Student: The target is Single-stranded DNA binding protein Ssb-like OB fold domain-containing protein, from the TACK group.

Target sequence: MSDIKEGDNEINIEAEVVEKSYAREVRSKYGRVLMVADATLKDETGKITMTLWNEQVKQVMVGDKVKIENGYAKSFRNILQLSTGKYGKLTVI

Starting nanobody sequence: QLQLVESGGGLVQAGGSMRLSCAASRNIIDLTMGWHRQAPGKQRELVAKIFDDETIYADSVKGRFTISRDNTKNTVYLQMNSLKVEDTAVYYCVASYPPDSRTYWGQGTQVTVSS

The two are predicted to dock like this:
């Protein structure tokens, strides 16, 4: 986890969810309402913030262990954020 | 505040069945709910989770355990069939309201599977 940098893709990690923000609604450019929350993932090397979208917000709880396959990392407001995006997968294990 | 009250645990012979219940202090229709377990000397692990019309099961319990809910009783169930000695653990009910950042845990109920 600690070696993840902005612009990395094909990220594969397993981590514990140690924090999760309140959910918020955002509007896509097509007018759809999306649910978004931020989760803090932790492993033995460190922490990273992950963006959760829609069903992921409902699926993921603090205390869950999650597996991320083919994730990507992007900075937002100087905070590195992990996401599954179109090609990635989140699994609660 | 959300309170979770578990019941149904106890002793059961291997190959037997047991049903756990978790009553919530509020309407559960918009909650994500589930069951975790912790065996002696092991880390806590997911057993099953239910949200909307979706269910998730740990591989170790697929085909043997069924999570379900009764919204009229604000209760979630875990039906455990074909029990094995390795299913022995403390089982915890867990819930969250997805817009909220908190996770709520029950007190746990002991399930002991004897051979």
């Amino acid at each position: 986890m600690s070696d993840i940098k902005e612009g990395d893709n094909e990220i594969n990690i397993e981590a514990e969810v140690v924090e999760k923000s309140y959910a918020r609604e955002v509007r896509s450019k097509y007018g759809r309402v999306l649910m978004v929350a931020d989760a803090t993932l932790k492993d033995e090397t460190g922490k990273i913030t992950m963006t959760l979208w829609n069903e992921q917000v409902k699926q993921v709880m603090v205390g869950d262990k999650v597996k991320i396959e083919n994730g990507y990392a992007k900075s937002f407001r100087n905070i590195l954020q992990l996401s599954t995006g179109k090609y990635g997968k989140l699994t609660v294990i | 505040q959300l309170q979770l009250v578990e019941s149904g645990g106890g002793l059961v012979q291997a190959g037997g069945s047991m049903r756990l219940s978790c009553a919530a202090s509020r309407n559960i229709i918009d909650l994500t709910m589930g069951w975790h377990r912790q065996a002696p000397g092991k880390q806590r692990e997911l057993v099953a989770k239910i949200f909307d019309d979706e269910t998730i099961y740990a591989d170790s319990v697929k085909g043997r355990f069924t999570i379900s809910r009764d919204n009229t009783k604000n209760t979630v169930y875990l039906q455990m069939n074909s029990l094995k000695v390795e299913d022995t653990a403390v089982y915890y009910c867990v819930a969250s309201y997805p817009p909220d950042s908190r996770t709520y845990w029950g007190q746990g109920t002991q399930v002991t599977v004897s051979s």

Tutor: All the structures and binding effects we discuss are computed predictions, not measurements.

Student: Numbering each chain sequentially, does T32->S + I56->F in the binder leave predicted binding unchanged?

Tutor: No, predicted binding goes down. The pair removes a methyl group in CDR1 and adds an aromatic ring in CDR2. Neither the start nor the variant is placed reliably on the target, so contacts cannot explain the drop. The start remains the parent sequence.

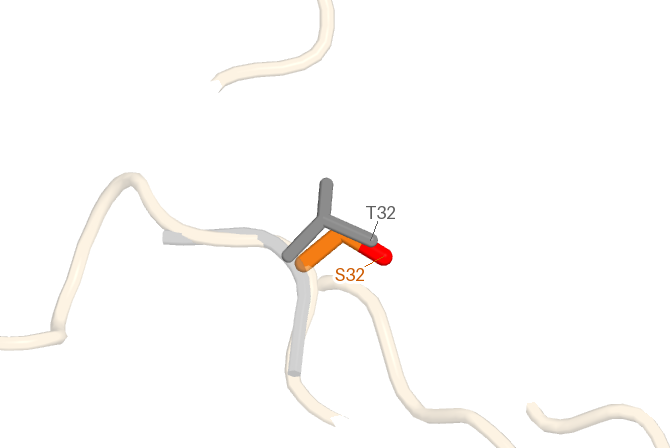
T32->S, with the old binder laid onto the new pose, the old side chain gray and the new one orange; target residues, blue in close-ups, are too distant to appear here. These views use one predicted model apiece and draw its polar contacts as dashes; some don't hold up in repeat predictions, and the text doesn't count them.

Student: After D100->E, is the binder expected to bind more or less avidly?

Tutor: More avidly, the prediction suggests. With aspartate at this CDR3 position there is no dependable binding arrangement. With glutamate one emerges, and E100 rests against target Y22. The charge is the same, so the extra methylene may help the side chain reach the ring. E100 joins the parent sequence.

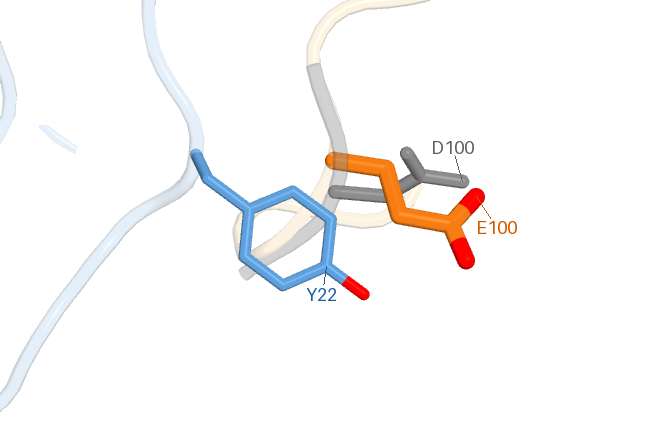
D100->E, shown with target Y22.

Student: Would you classify I56->G + S96->I as affinity-enhancing, affinity-reducing or neutral in the model?

Tutor: Strongly affinity-reducing, as modelled. In the parent sequence, I56 touches target Q59, and S96 in CDR3 touches target M61. The variant has no clear docking position. Glycine removes a side chain while isoleucine may crowd the methionine, but this trial cannot separate their effects.

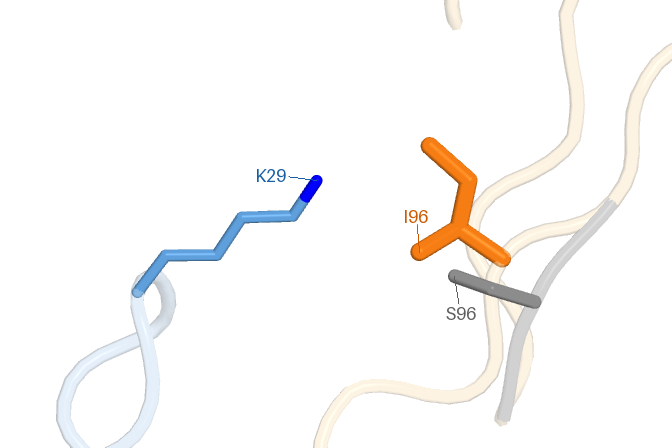
S96->I with target K29, the old binder laid onto the new pose.

Student: Does P98->G reduce the binder's predicted affinity?

Tutor: Yes, predicted affinity falls sharply. P98 in CDR3 lies against target K58, and its backbone hydrogen-bonds to target K20. With glycine, the whole placement becomes uncertain. Proline's ring probably supplies both a contact surface and a restraint on the loop, and glycine offers neither.

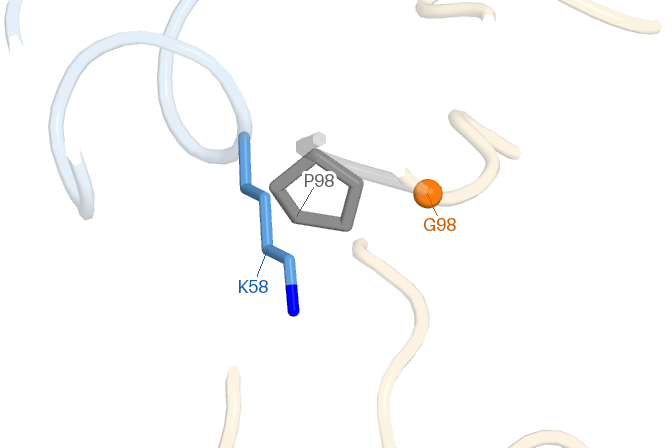
P98->G with target K58, the old binder laid onto the new pose.

Student: How should T103->F rank against the parent sequence in predicted binding?

Tutor: Far below it. T103 in CDR3 sits against target M61 and hydrogen-bonds to the backbone of target V62. No convincing complex forms with phenylalanine, whose ring may be too large for the space threonine occupies.

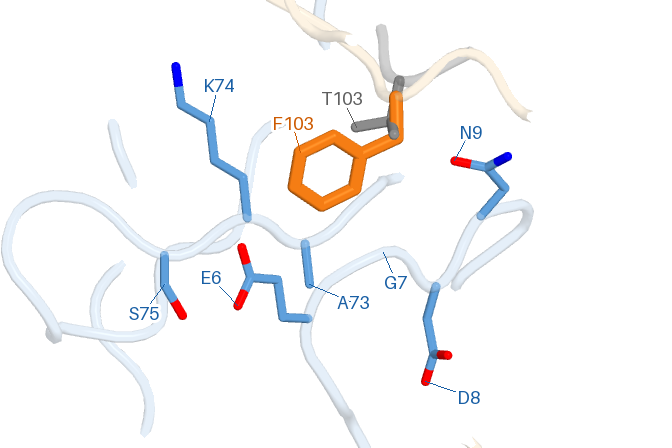
T103->F with target E6 to N9 and A73 to S75, the old binder laid onto the new pose.

Student: True or false: I56->Y is predicted to bind less tightly than the parent sequence.

Tutor: True, much less tightly in the prediction. Isoleucine's contact with target Q59 gives way to an unresolved interface. A branched aliphatic side chain may fit against that glutamine better than a long aromatic one with a polar tip.

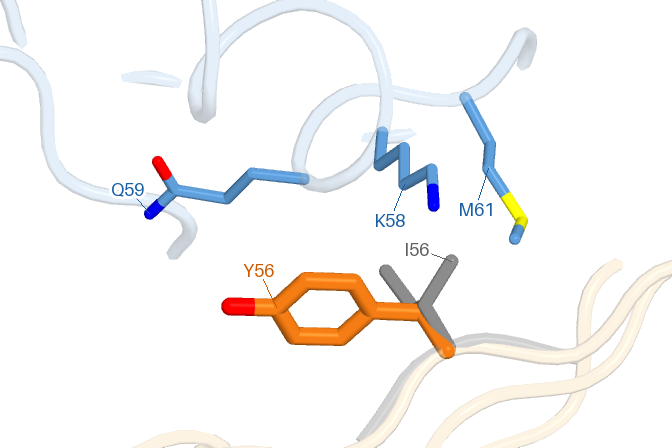
I56->Y with target K58, Q59 and M61, the old binder laid onto the new pose.

Student: Does T32->R leave computed binding unchanged?

Tutor: No, computed binding drops steeply. Binder T32 hydrogen-bonds to the backbone of target K58 and nestles against target M61, whereas the arginine variant cannot be positioned with confidence. A short residue that reaches the target's backbone must sit close in, which probably leaves little room for a long, charged replacement.

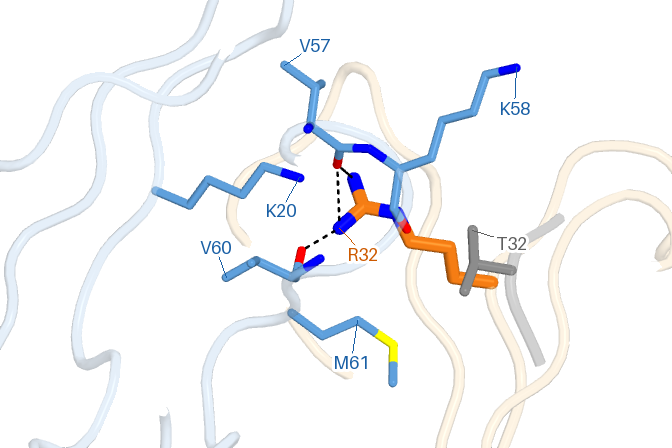
T32->R, shown with target K20, V57, K58, V60 and M61.

Student: After M33->Y, does the modelled binder hold the target more or less avidly?

Tutor: Less avidly, it seems from the model. M33 in CDR1 only grazes target M61, and with tyrosine the docking is uncertain. So slight a contact does not explain the loss, though the rigid ring might disturb the binder's own packing.

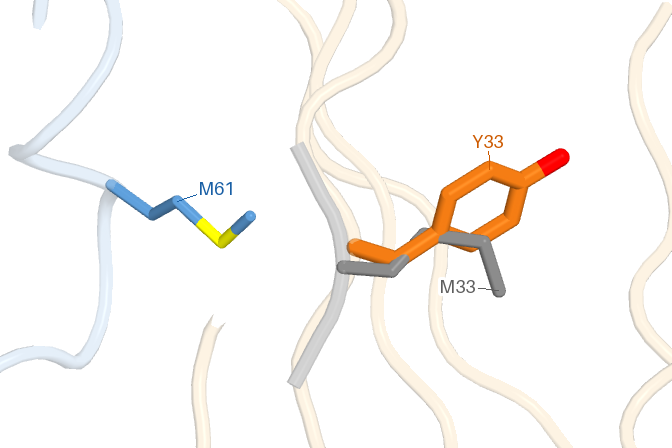
M33->Y, shown with target M61.

Student: Is I56->N predicted to be affinity-enhancing, affinity-reducing or neutral?

Tutor: Affinity-reducing, by a large predicted margin. Isoleucine leans on target Q59, while asparagine yields no trustworthy arrangement. The two are fairly close in size, so this result and the tyrosine one suggest that both nonpolar character and shape matter here.

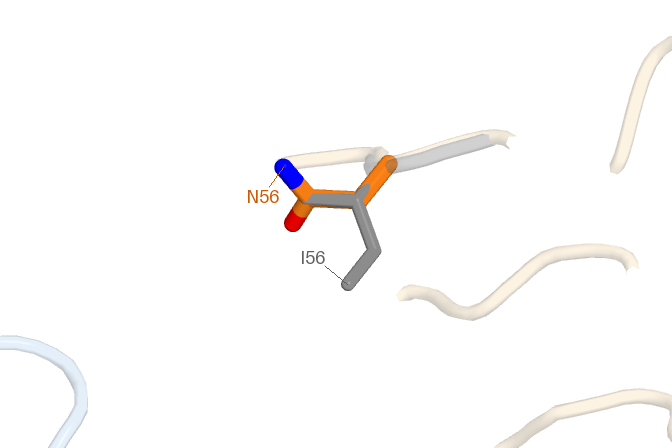
I56->N, the old binder laid onto the new pose, with no target residue near enough to draw.

Student: Does E54->Y + P98->I reduce the expected affinity?

Tutor: Yes, expected affinity is greatly reduced. E54 in CDR2 sits near the like-charged target E55, so removing its charge looks reasonable. But the pair also replaces the proline that meets target K20 and K58, and the binder loses its defined position. The earlier glycine result makes proline's loss a plausible cause, although neither mutation is tested alone.

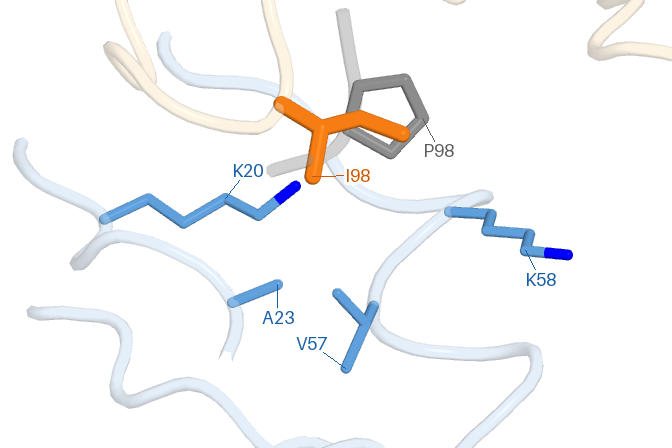
P98->I, shown with target K20, A23, V57 and K58.

Student: Where does F51->Q rank against the parent sequence in modelled binding?

Tutor: A long way below. F51 in CDR2 lies across target K58 and Q59, and the glutamine variant has no reliable fit. The ring probably covers the carbon stretches of those polar residues in a way a flexible amide cannot.

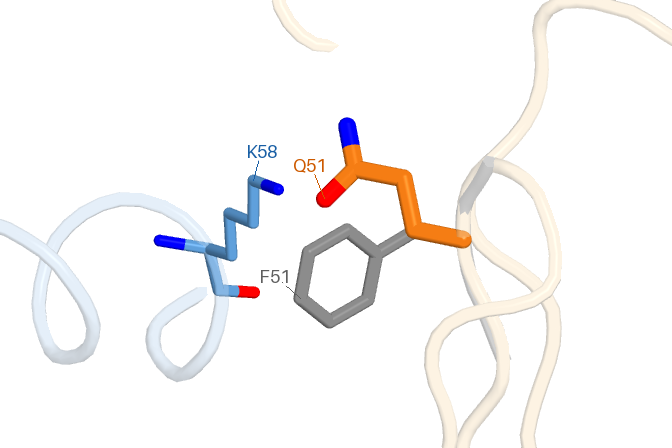
F51->Q with target K58, the old binder laid onto the new pose.

Student: True or false: S96->F is computed to bind less tightly than the parent sequence.

Tutor: True, and the computed loss is large. Serine fits beside target M61, but phenylalanine leaves the complex poorly defined. Space here appears limited, which also fits the earlier pair containing S96->I.

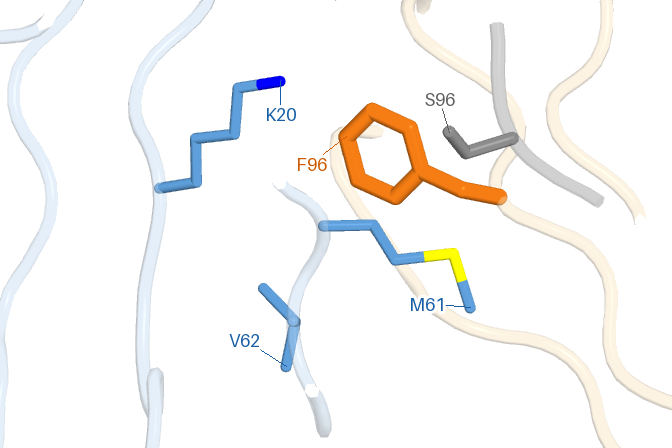
S96->F, shown with target K20, M61 and V62.

Student: Does E100->Q leave predicted binding unchanged?

Tutor: Yes, the prediction is about the same. Glutamine touches target Y22 as glutamate does, although the hydrogen bond from binder P98's backbone to target K20 disappears. Since the shorter aspartate fares worse, length seems to matter more than charge here. The parent sequence keeps E100.

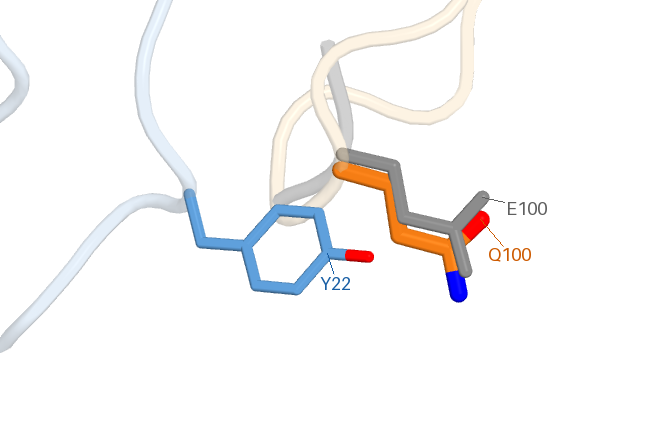
E100->Q, shown with target Y22.

Student: After T103->Q, should we expect more or less avid binding?

Tutor: Far less avid, by the prediction. Threonine engages target M61 and the backbone of target V62, while glutamine gives no settled interface. Glutamine can also form hydrogen bonds, so polarity alone seems insufficient. Like phenylalanine, it may be too long.

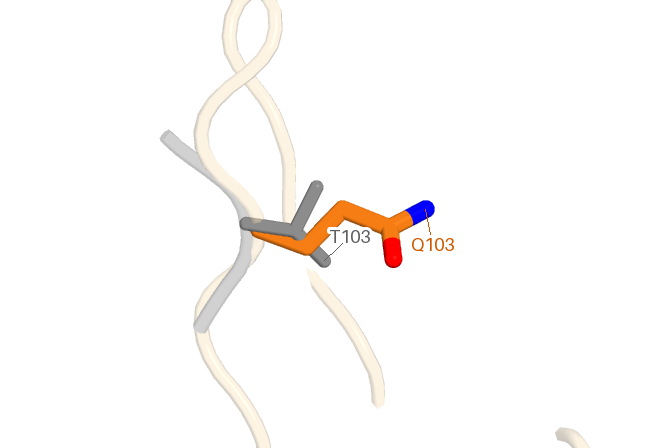
T103->Q, the old binder laid onto the new pose, with no target residue near enough to draw.

Student: How would you classify the predicted effect of D52->E + T103->V on affinity?

Tutor: It is predicted to be affinity-enhancing. In CDR2, E52 keeps the close contact and salt bridge that aspartate makes with target K58. V103 still meets target M61 but gives up the hydrogen bond to target V62, and binder R44 loses its bond to the backbone of target G63.

Valine has nearly threonine's shape, so a compact nonpolar group may suit the methionine, while glutamate may reach the lysine more comfortably. Neither mutation can take the credit alone, and both enter the parent sequence.

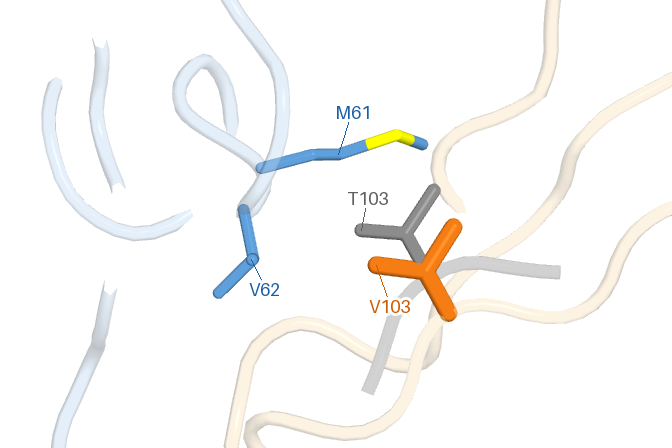
T103->V, shown with target M61 and V62.

Student: Does T32->S on its own reduce the modelled affinity?

Tutor: Yes, modelled affinity falls a great deal. Threonine bonds to the backbone of target K58 and touches target M61. Serine keeps the hydroxyl, yet the binder's placement becomes doubtful. Threonine's methyl group may provide the methionine contact and keep the hydroxyl oriented.

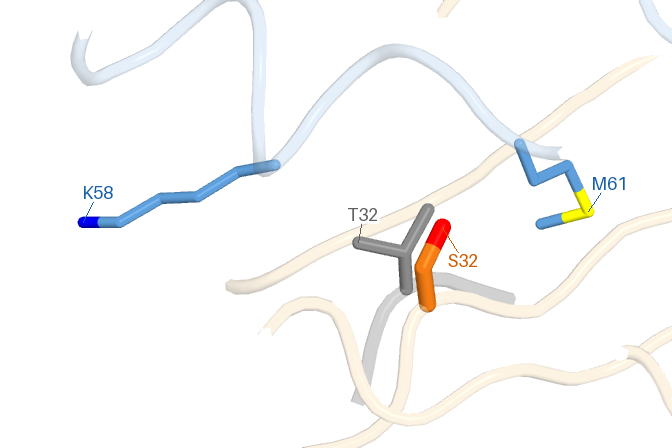
T32->S, shown with target K58 and M61.

Student: How should S101->P rank against the parent sequence in predicted binding?

Tutor: Above it. S101 in CDR3 contacts target K20, and proline keeps that contact while also reaching target Y22. Its ring adds nonpolar surface beside the tyrosine and may stiffen the loop in a useful shape. P101 is carried forward.

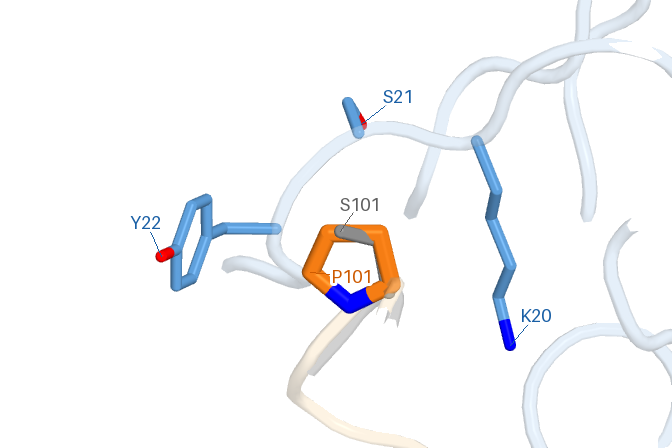
S101->P, shown with target K20, S21 and Y22.

Student: Which design ranks best overall?

Tutor: The one carrying D52->E + D100->E + S101->P + T103->V. It is predicted to bind far better than the start, with moderate confidence in the modelled interface.

Its sequence is: QLQLVESGGGLVQAGGSMRLSCAASRNIIDLTMGWHRQAPGKQRELVAKIFEDETIYADSVKGRFTISRDNTKNTVYLQMNSLKVEDTAVYYCVASYPPEPRVYWGQGTQVTVSS

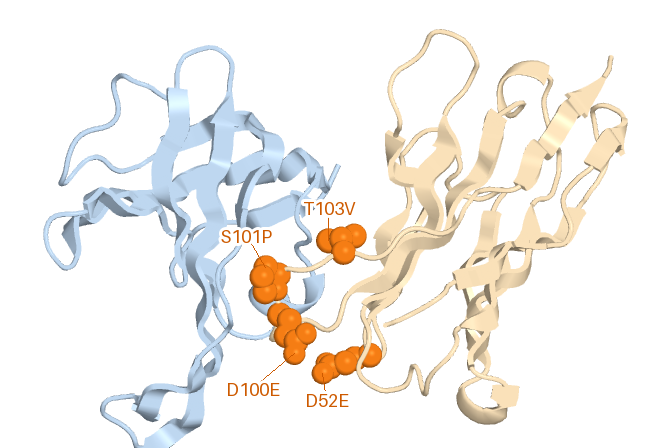
The whole final complex, with the target pale blue, the binder pale orange and the side chains that differ from the start as orange spheres.

Student: What does this target want from a binder?

Tutor: The predictions favor a close fit around target K58, Q59 and M61. Target M61 is best matched by compact side chains: the binder's threonine at 32, serine at 96 and valine at 103, which also touches target V62 in the final complex. Along target K58 and Q59, they favor an aromatic ring at binder position 51, an acid at 52 and a branched aliphatic side chain at 56.

In CDR3, they favor prolines at 98 and 101 and a side chain of glutamate's length at 100, charged or not, together engaging target K20 and Y22. Other contacts go untested: binder K49 forms a salt bridge with target D64 and bonds to the backbone of target Q59, binder P99 shares a backbone hydrogen bond with target A23, and framework L46 meets target I93.

The predictions argue against long or bulky residues at binder positions 32, 96 and 103, tyrosine at 33 or 56, and polar amides at 51 or 56. They also disfavor giving up the ring of P98, or even the single methyl group of T32.